# Side-chain replacements in a minibinder against a Mycoplasma DUF1934 protein

The target is the DUF1934 domain-containing protein of Mycoplasma struthionis.

Target sequence: MYLKYLLLSSNQNIEPSFESDYLKYTEETEGEFIVIKYKDLENNEASLRVSNNEAQIIFNGNKMDLALKRKVSNTFYFGEIKITFDCFLTSIVVKNKIIELNYDLLQNDTIIVSNIARFEFYKEKGGQLK

Starting minibinder: MSEKEEKKALIEKLLERMKNNSALLDLVEKKLDEGDYDAIKALIIAYYGGAYTDEILKLSDEEILEFIKKLKKEYKEANQ

Computed backbone of the complex, before any changes:
Amino acid sequence: MYLKYLLLSSNQNIEPSFESDYLKYTEETEGEFIVIKYKDLENNEASLRVSNNEAQIIFNGNKMDLALKRKVSNTFYFGEIKITFDCFLTSIVVKNKIIELNYDLLQNDTIIVSNIARFEFYKEKGGQLK
Amino acid sequence: MSEKEEKKALIEKLLERMKNNSALLDLVEKKLDEGDYDAIKALIIAYYGGAYTDEILKLSDEEILEFIKKLKKEYKEANQ
């Protein structure tokens, strides 16, 4: 059981900005949430927690909290560097073998970027979508 | 691929997605005027969802400045 994580632009018809390798994952259900846990290529813990109206992504020791149609302030740490954004989740797509989160990062109510965080689920490496 | 070639490929990938974003360019220029290269790195890293954190952190201030010069040039060319 493997996932691939992709970062896509909602504004462009181009290749993903980032595409992971096939990563082993576990899936749990916690109430209304689907909880996906995996380790990235550097063996850091990563996770996705998603419901109908909110989500949380854990990456590189950071936590990004997202709520559908509401701004949520998140502070990220990259090494010793700290930065805060308002994050606005515009849509959640949960369908067979795919989870997509469309979100904006804002500073001072200005959208800096619109991203699609896409998780694809596979039974086997290099296989069809699970 | 050598470290120099990997860095060049990364820079080209970053430029391609960022070159059409006037709000980002304005914010980057503001941080550059403030001399805050750390803020610029953080903006680029967050723009890509954290995907290139270590690679971007390794960039020197001079490399960040050169990246911004290229970004401004490509933005102007795209908006002729």

Nothing here is measured in a lab: the structures are computed, and each effect is judged by how a predictive model scores the interface.

Variant 1. The first replacement in the binder is Leu57Glu, on helix 4, where leucine packs against the target's Ile81. The predicted effect is negative, so the starting design remains the parent. Glutamate only grazes the target's Phe78 and Gly79, and binder Ala46 loses contact with Phe78. A charged side chain is probably a poor partner for this nonpolar patch.

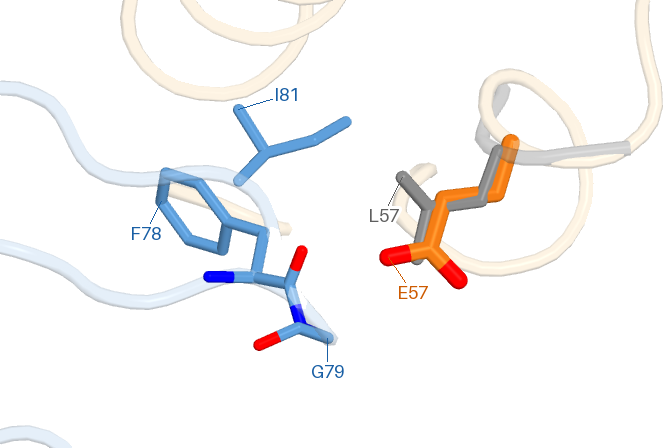
Leu57Glu near target Phe78, Gly79 and Ile81, with the old side chain in gray, the new one in orange and target residues in blue. Here and below, any dashes link polar atoms that lie close in one sampled model; the description keeps to bonds found in a majority of the models.

Variant 2. Ala46Phe enlarges a helix 3 residue that rests on the target's Phe78 and Phe85. This scores below the parent and is dropped. The ring keeps both partners and also reaches target Phe59, Phe76 and Leu105. More contact need not mean a better fit, and the ring may be too bulky for the space.

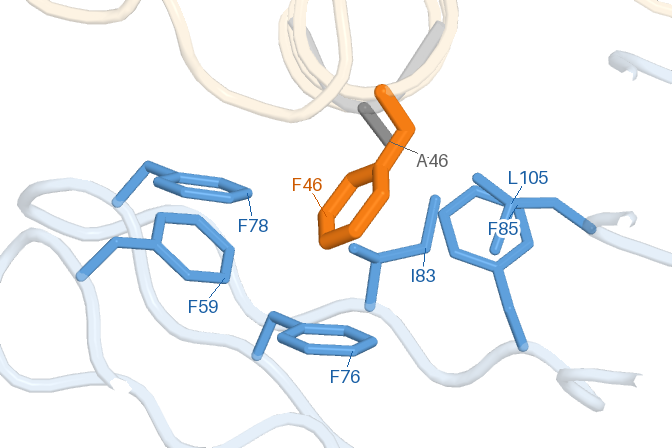
Ala46Phe among target Phe59, Phe76, Phe78, Phe85 and Leu105.

Variant 3. Arg17Lys changes a helix 1 arginine that packs on the target's Ser17 and hydrogen-bonds to it. Predicted affinity is about level, and the parent stays. Lysine lies against target Gln12 and Ser17 and bonds to the backbone of Glu15, so one polar contact seems able to stand in for another.

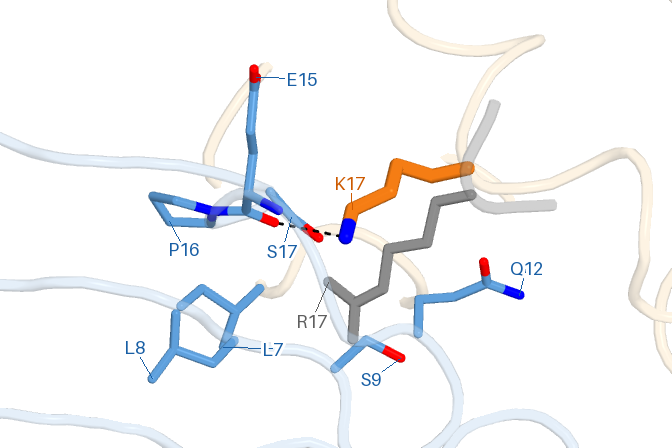
Arg17Lys beside target Gln12, Glu15 and Ser17.

Variant 4. Arg17Leu puts a nonpolar side chain in place of that same partner of target Ser17. The variant is predicted to bind worse and is set aside. Leucine still touches the serine, but its side chain cannot hydrogen-bond, and binder Ala46 comes away from target Phe78. This polar part of the target likely prefers a polar neighbor.

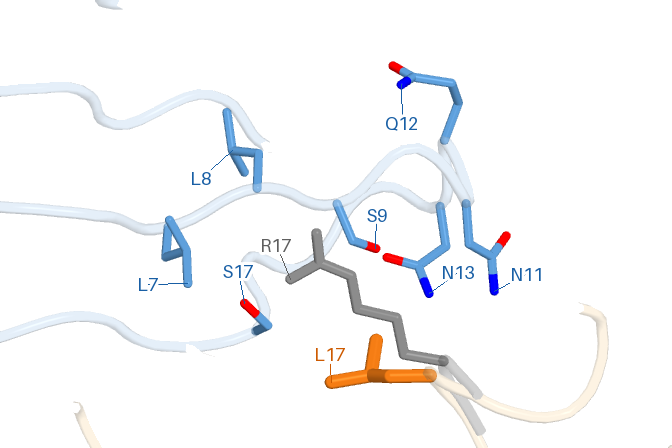
Arg17Leu with target Ser9, Gln12 and Ser17.

Variant 5. Ala42Ser adds a hydroxyl to a helix 3 alanine that sits on the target's Ile83. Predicted affinity falls, and alanine stays. Serine keeps that contact, but binder Leu24 and Ala46 lose their packing on target Ile112 and Phe78, respectively. The hydroxyl may be unwelcome against a hydrocarbon surface.

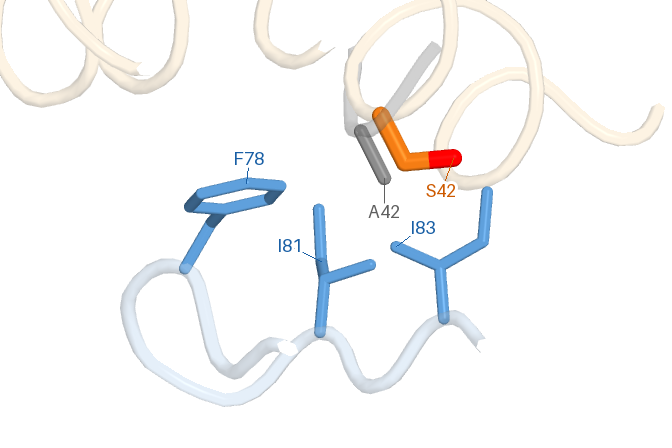
Ala42Ser near target Phe78, Ile81 and Ile83.

Variant 6. Leu24Ile, Leu27Pro and Gly49Pro arrive together. Both helix 2 leucines pack on the target's Ile112, Leu27 also meets its Gln107, and the loop glycine just brushes its Leu7, Phe59 and Tyr103. The combination is inferior by the score and is discarded. The modelled placement is too uncertain to read contacts from. Proline could disrupt the helix or constrain the loop, but no single replacement can be blamed.

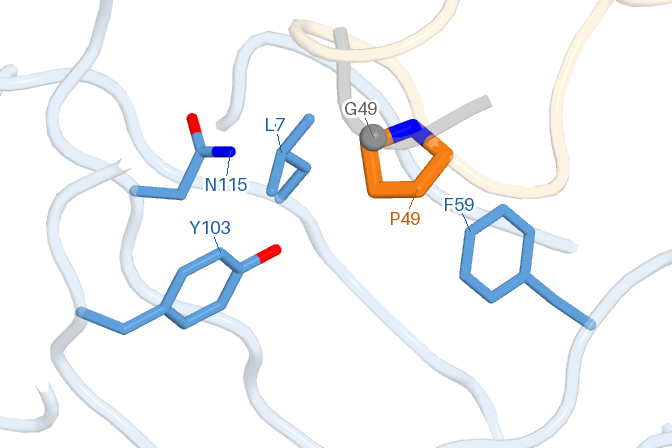
Gly49Pro with target Leu7, Phe59, Tyr103 and Asn115.

Variant 7. Arg17Asn shortens the side chain that bonds to the target's Ser17. The predicted effect is neutral, leaving the parent in place. Asparagine hardly reaches the serine, which suggests that polar character matters more here than that particular hydrogen bond.

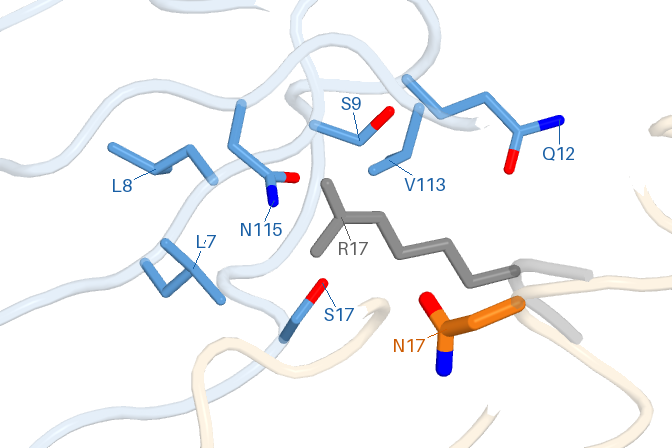
Arg17Asn near target Ser9, Ser17 and Asn115.

Variant 8. Leu24Phe swaps the helix 2 leucine lying on the target's Ile112 for an aromatic residue. Predicted affinity rises, and this variant becomes the parent. Ile112 is still the only packing partner, so the gain may come from a broad ring covering it more fully.

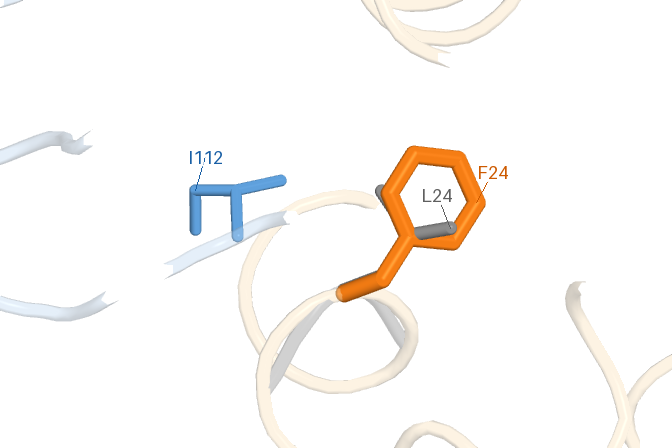
Leu24Phe against target Ile112.

Variant 9. Phe24Tyr adds a hydroxyl to the ring now resting on target Ile112. The variant scores far below the parent, so Phe24 stays. Tyrosine packs on the same residue, and the contacts do not explain the drop. Possibly the hydroxyl is shielded from water without gaining a bonding partner.

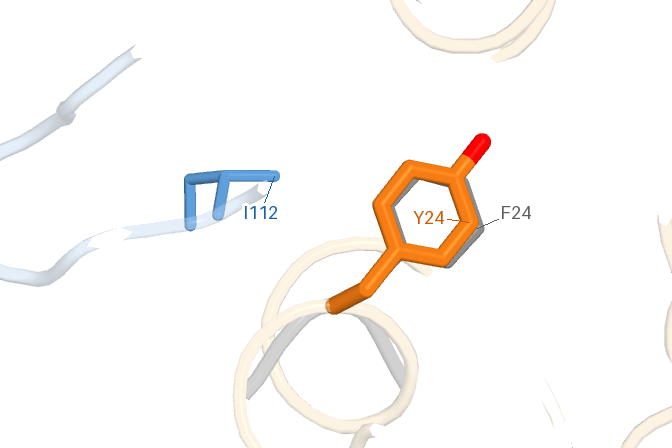
Phe24Tyr against target Ile112.

Variant 10. Leu43Phe alters a helix 3 leucine in contact with the target's Ile83 and Phe85. The predicted effect is negative, and leucine is retained. The ring keeps both contacts and adds target Gln107, but binder Leu27 loses Gln107 and Ala46 loses target Phe78. The extra bulk appears to push neighbors off their own partners.

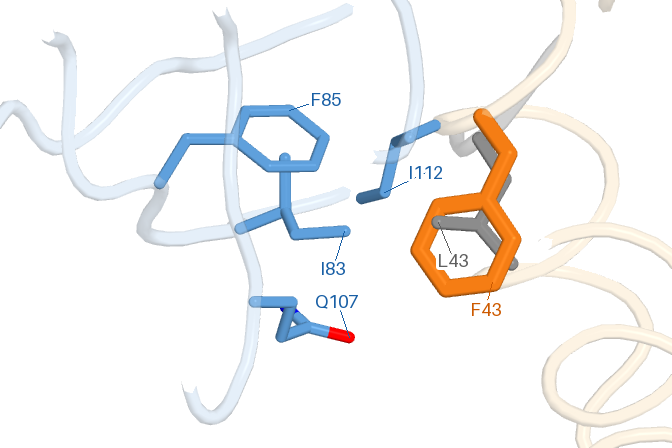
Leu43Phe among target Ile83, Phe85, Gln107 and Ile112.

Variant 11. Ala46Val modestly enlarges the alanine on target Phe78 and Phe85. It scores about the same as the parent and is not adopted. Valine adds the target's Phe76 and Leu105. Elsewhere, binder Tyr47 gains target Ile112 and binder Thr53 gains target Asn60, while binder Lys41 loses target Ile81. Valine seems to fit, without a net benefit in this parent.

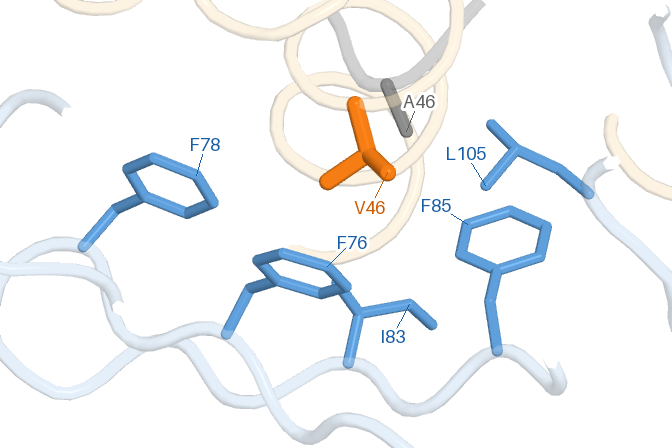
Ala46Val among target Phe76, Phe78, Phe85 and Leu105.

Variant 12. Leu43Val trims the side chain spanning target Ile83 and Phe85. This variant is predicted to bind worse, so Leu43 remains. Valine reaches Ile83 but not Phe85, and a new backbone hydrogen bond between binder Arg17 and target Gln12 evidently does not compensate. With larger and smaller residues both losing ground, leucine looks well sized for the site.

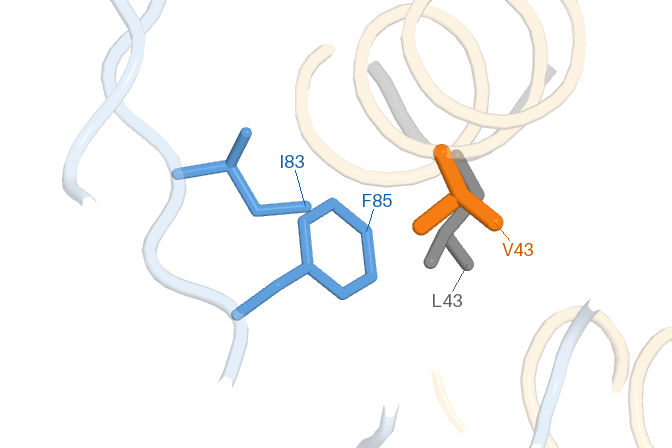
Leu43Val beside target Ile83 and Phe85.

Variant 13. Leu57Phe replaces the helix 4 leucine, which in this parent touches both Phe78 and Ile81 of the target. Predicted affinity falls sharply, and the replacement is rejected. Phenylalanine holds both contacts, but binder Lys41 parts from Ile81 and Ala46 from Phe78. The ring may wedge helix 3 away, so size seems to matter here as well as nonpolar character.

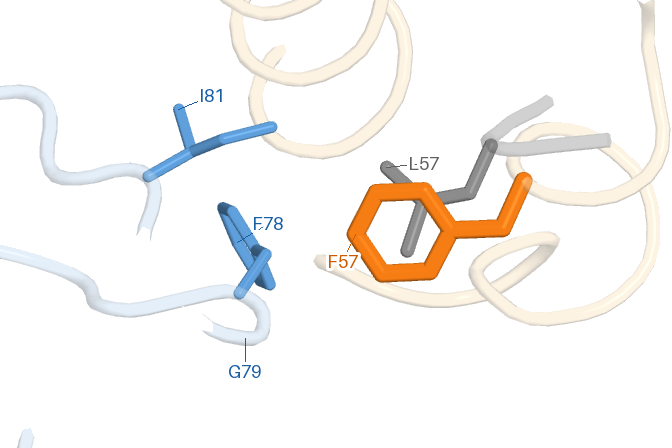
Leu57Phe by target Phe78, Gly79 and Ile81.

Variant 14. This variant combines Arg17Asn, Ala42Gly and Tyr48Met. In the parent, Arg17 packs on the target's Ser9 and bonds to its Ser17 and Asn115, Ala42 rests on its Ile83, and Tyr48 on its Ser17. The trio is superior by the score and becomes the new parent. Asn17 hydrogen-bonds to target Ser17, Met48 packs against that serine, and Gly42 only skims target Phe78, Ile81 and Ile83. Binder Lys13 gains bonds to the backbone of target Pro16 and Ser17, while binder Tyr52 loses its bond to the Ser17 backbone. Smaller side chains may let the binder settle differently, but the credit cannot be divided, and Arg17Asn alone was neutral in an earlier parent.

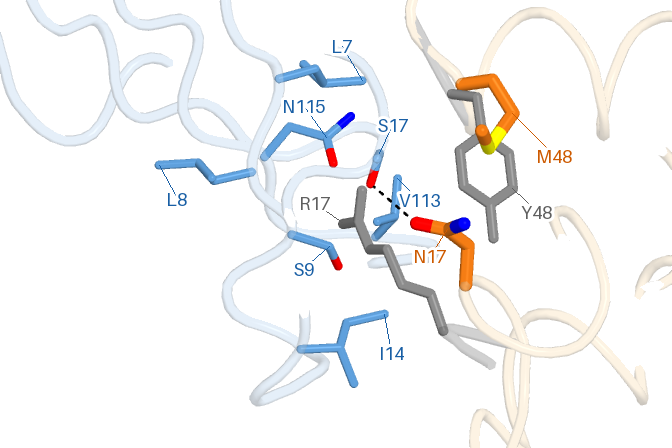
Arg17Asn and Tyr48Met around target Ser9, Ser17 and Asn115.

Variant 15. Ala46Tyr puts a large ring with a polar tip where alanine meets target Phe78 and Phe85. The predicted effect is strongly negative, and the parent stands. Tyrosine bonds to target Tyr103 and Asn115 and packs on Leu105, but the whole binder shifts. Despite some new contacts elsewhere, binder Lys13 and Asn17 lose their hydrogen bonds around target Ser17. As with phenylalanine, the ring is probably too large for this position.

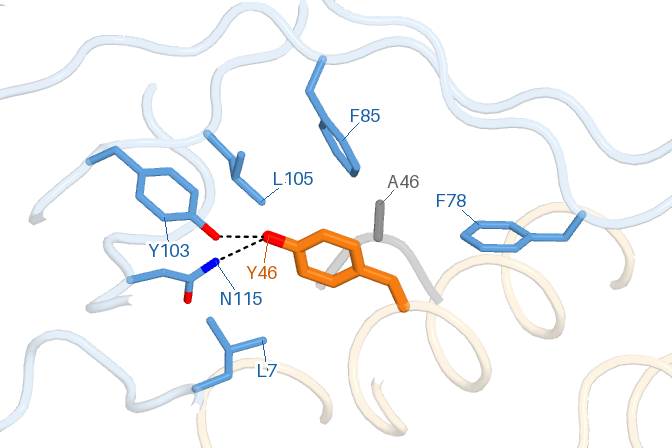
Ala46Tyr among target Phe78, Phe85, Tyr103, Leu105 and Asn115.

Variant 16. Ala46Val returns in the current parent, where alanine still touches target Phe78 and Phe85. This time it scores above the parent and is kept. Valine again adds the target's Phe76 and Leu105. Binder Tyr47 gains packing on target Ile112 and binder Thr53 bonds to target Asn60, while binder Lys41 and Leu57 let go of target Ile81. Valine likely fills the hydrophobic space without crowding it. Since it was neutral before, its benefit appears to depend on the replacements in variant 14, though the contacts do not show how.

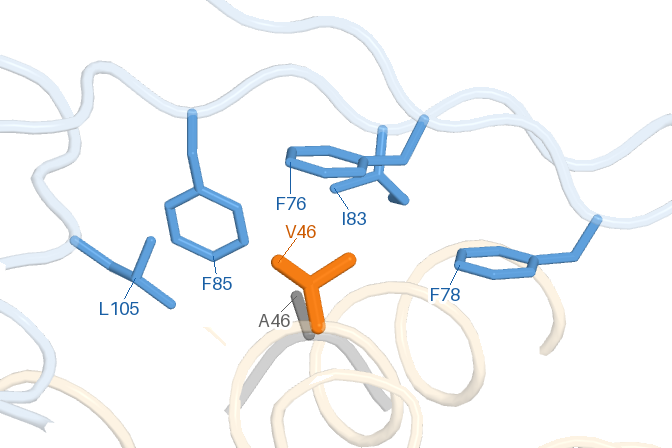
Ala46Val in the later parent, among target Phe76, Phe78, Phe85 and Leu105.

The best design overall is variant 16, carrying Arg17Asn, Leu24Phe, Ala42Gly, Ala46Val and Tyr48Met. It is predicted to bind far better than the starting design, and its interface is modelled with confidence.

Final minibinder: MSEKEEKKALIEKLLENMKNNSAFLDLVEKKLDEGDYDAIKGLIIVYMGGAYTDEILKLSDEEILEFIKKLKKEYKEANQ

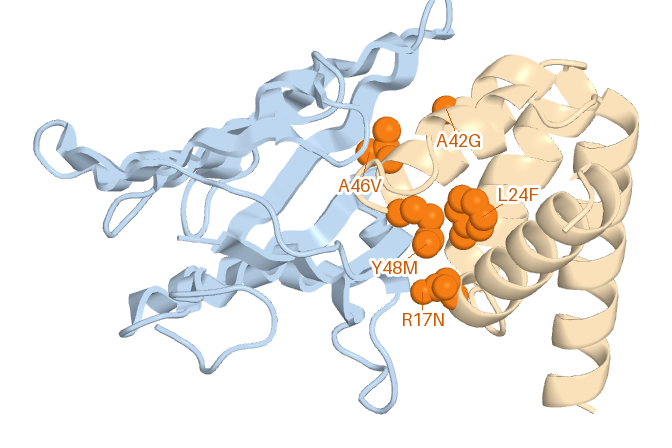
The whole final complex, with the target in pale blue, the binder in pale orange and side chains that differ from the start as orange spheres.

For this target, the predictions favor carefully sized nonpolar side chains on the strand surface formed by its Phe76, Phe78, Ile83, Phe85 and Leu105. That means leucine at binder positions 43 and 57, and a small residue at 46, with valine preferred in the final setting. Position 42 does well with alanine or, alongside other replacements, glycine. On helix 2, Phe24 is the favored cover for target Ile112, next to Leu27.

Around target Ser17, the predictions favor a polar residue at binder position 17, with Lys13 bonding to the target backbone and Met48 packing alongside. Binder Asn21, Tyr47 and Gly50 retain hydrogen bonds involving the backbone with target Ile112, Asn115 and Asn60, respectively, though none was replaced to test its worth.

The predictions disfavor aromatic rings at binder positions 43, 46 and 57, a shorter side chain at 43, leucine at 17, and added polar groups on nonpolar surfaces, as with Tyr24, Ser42 and Glu57.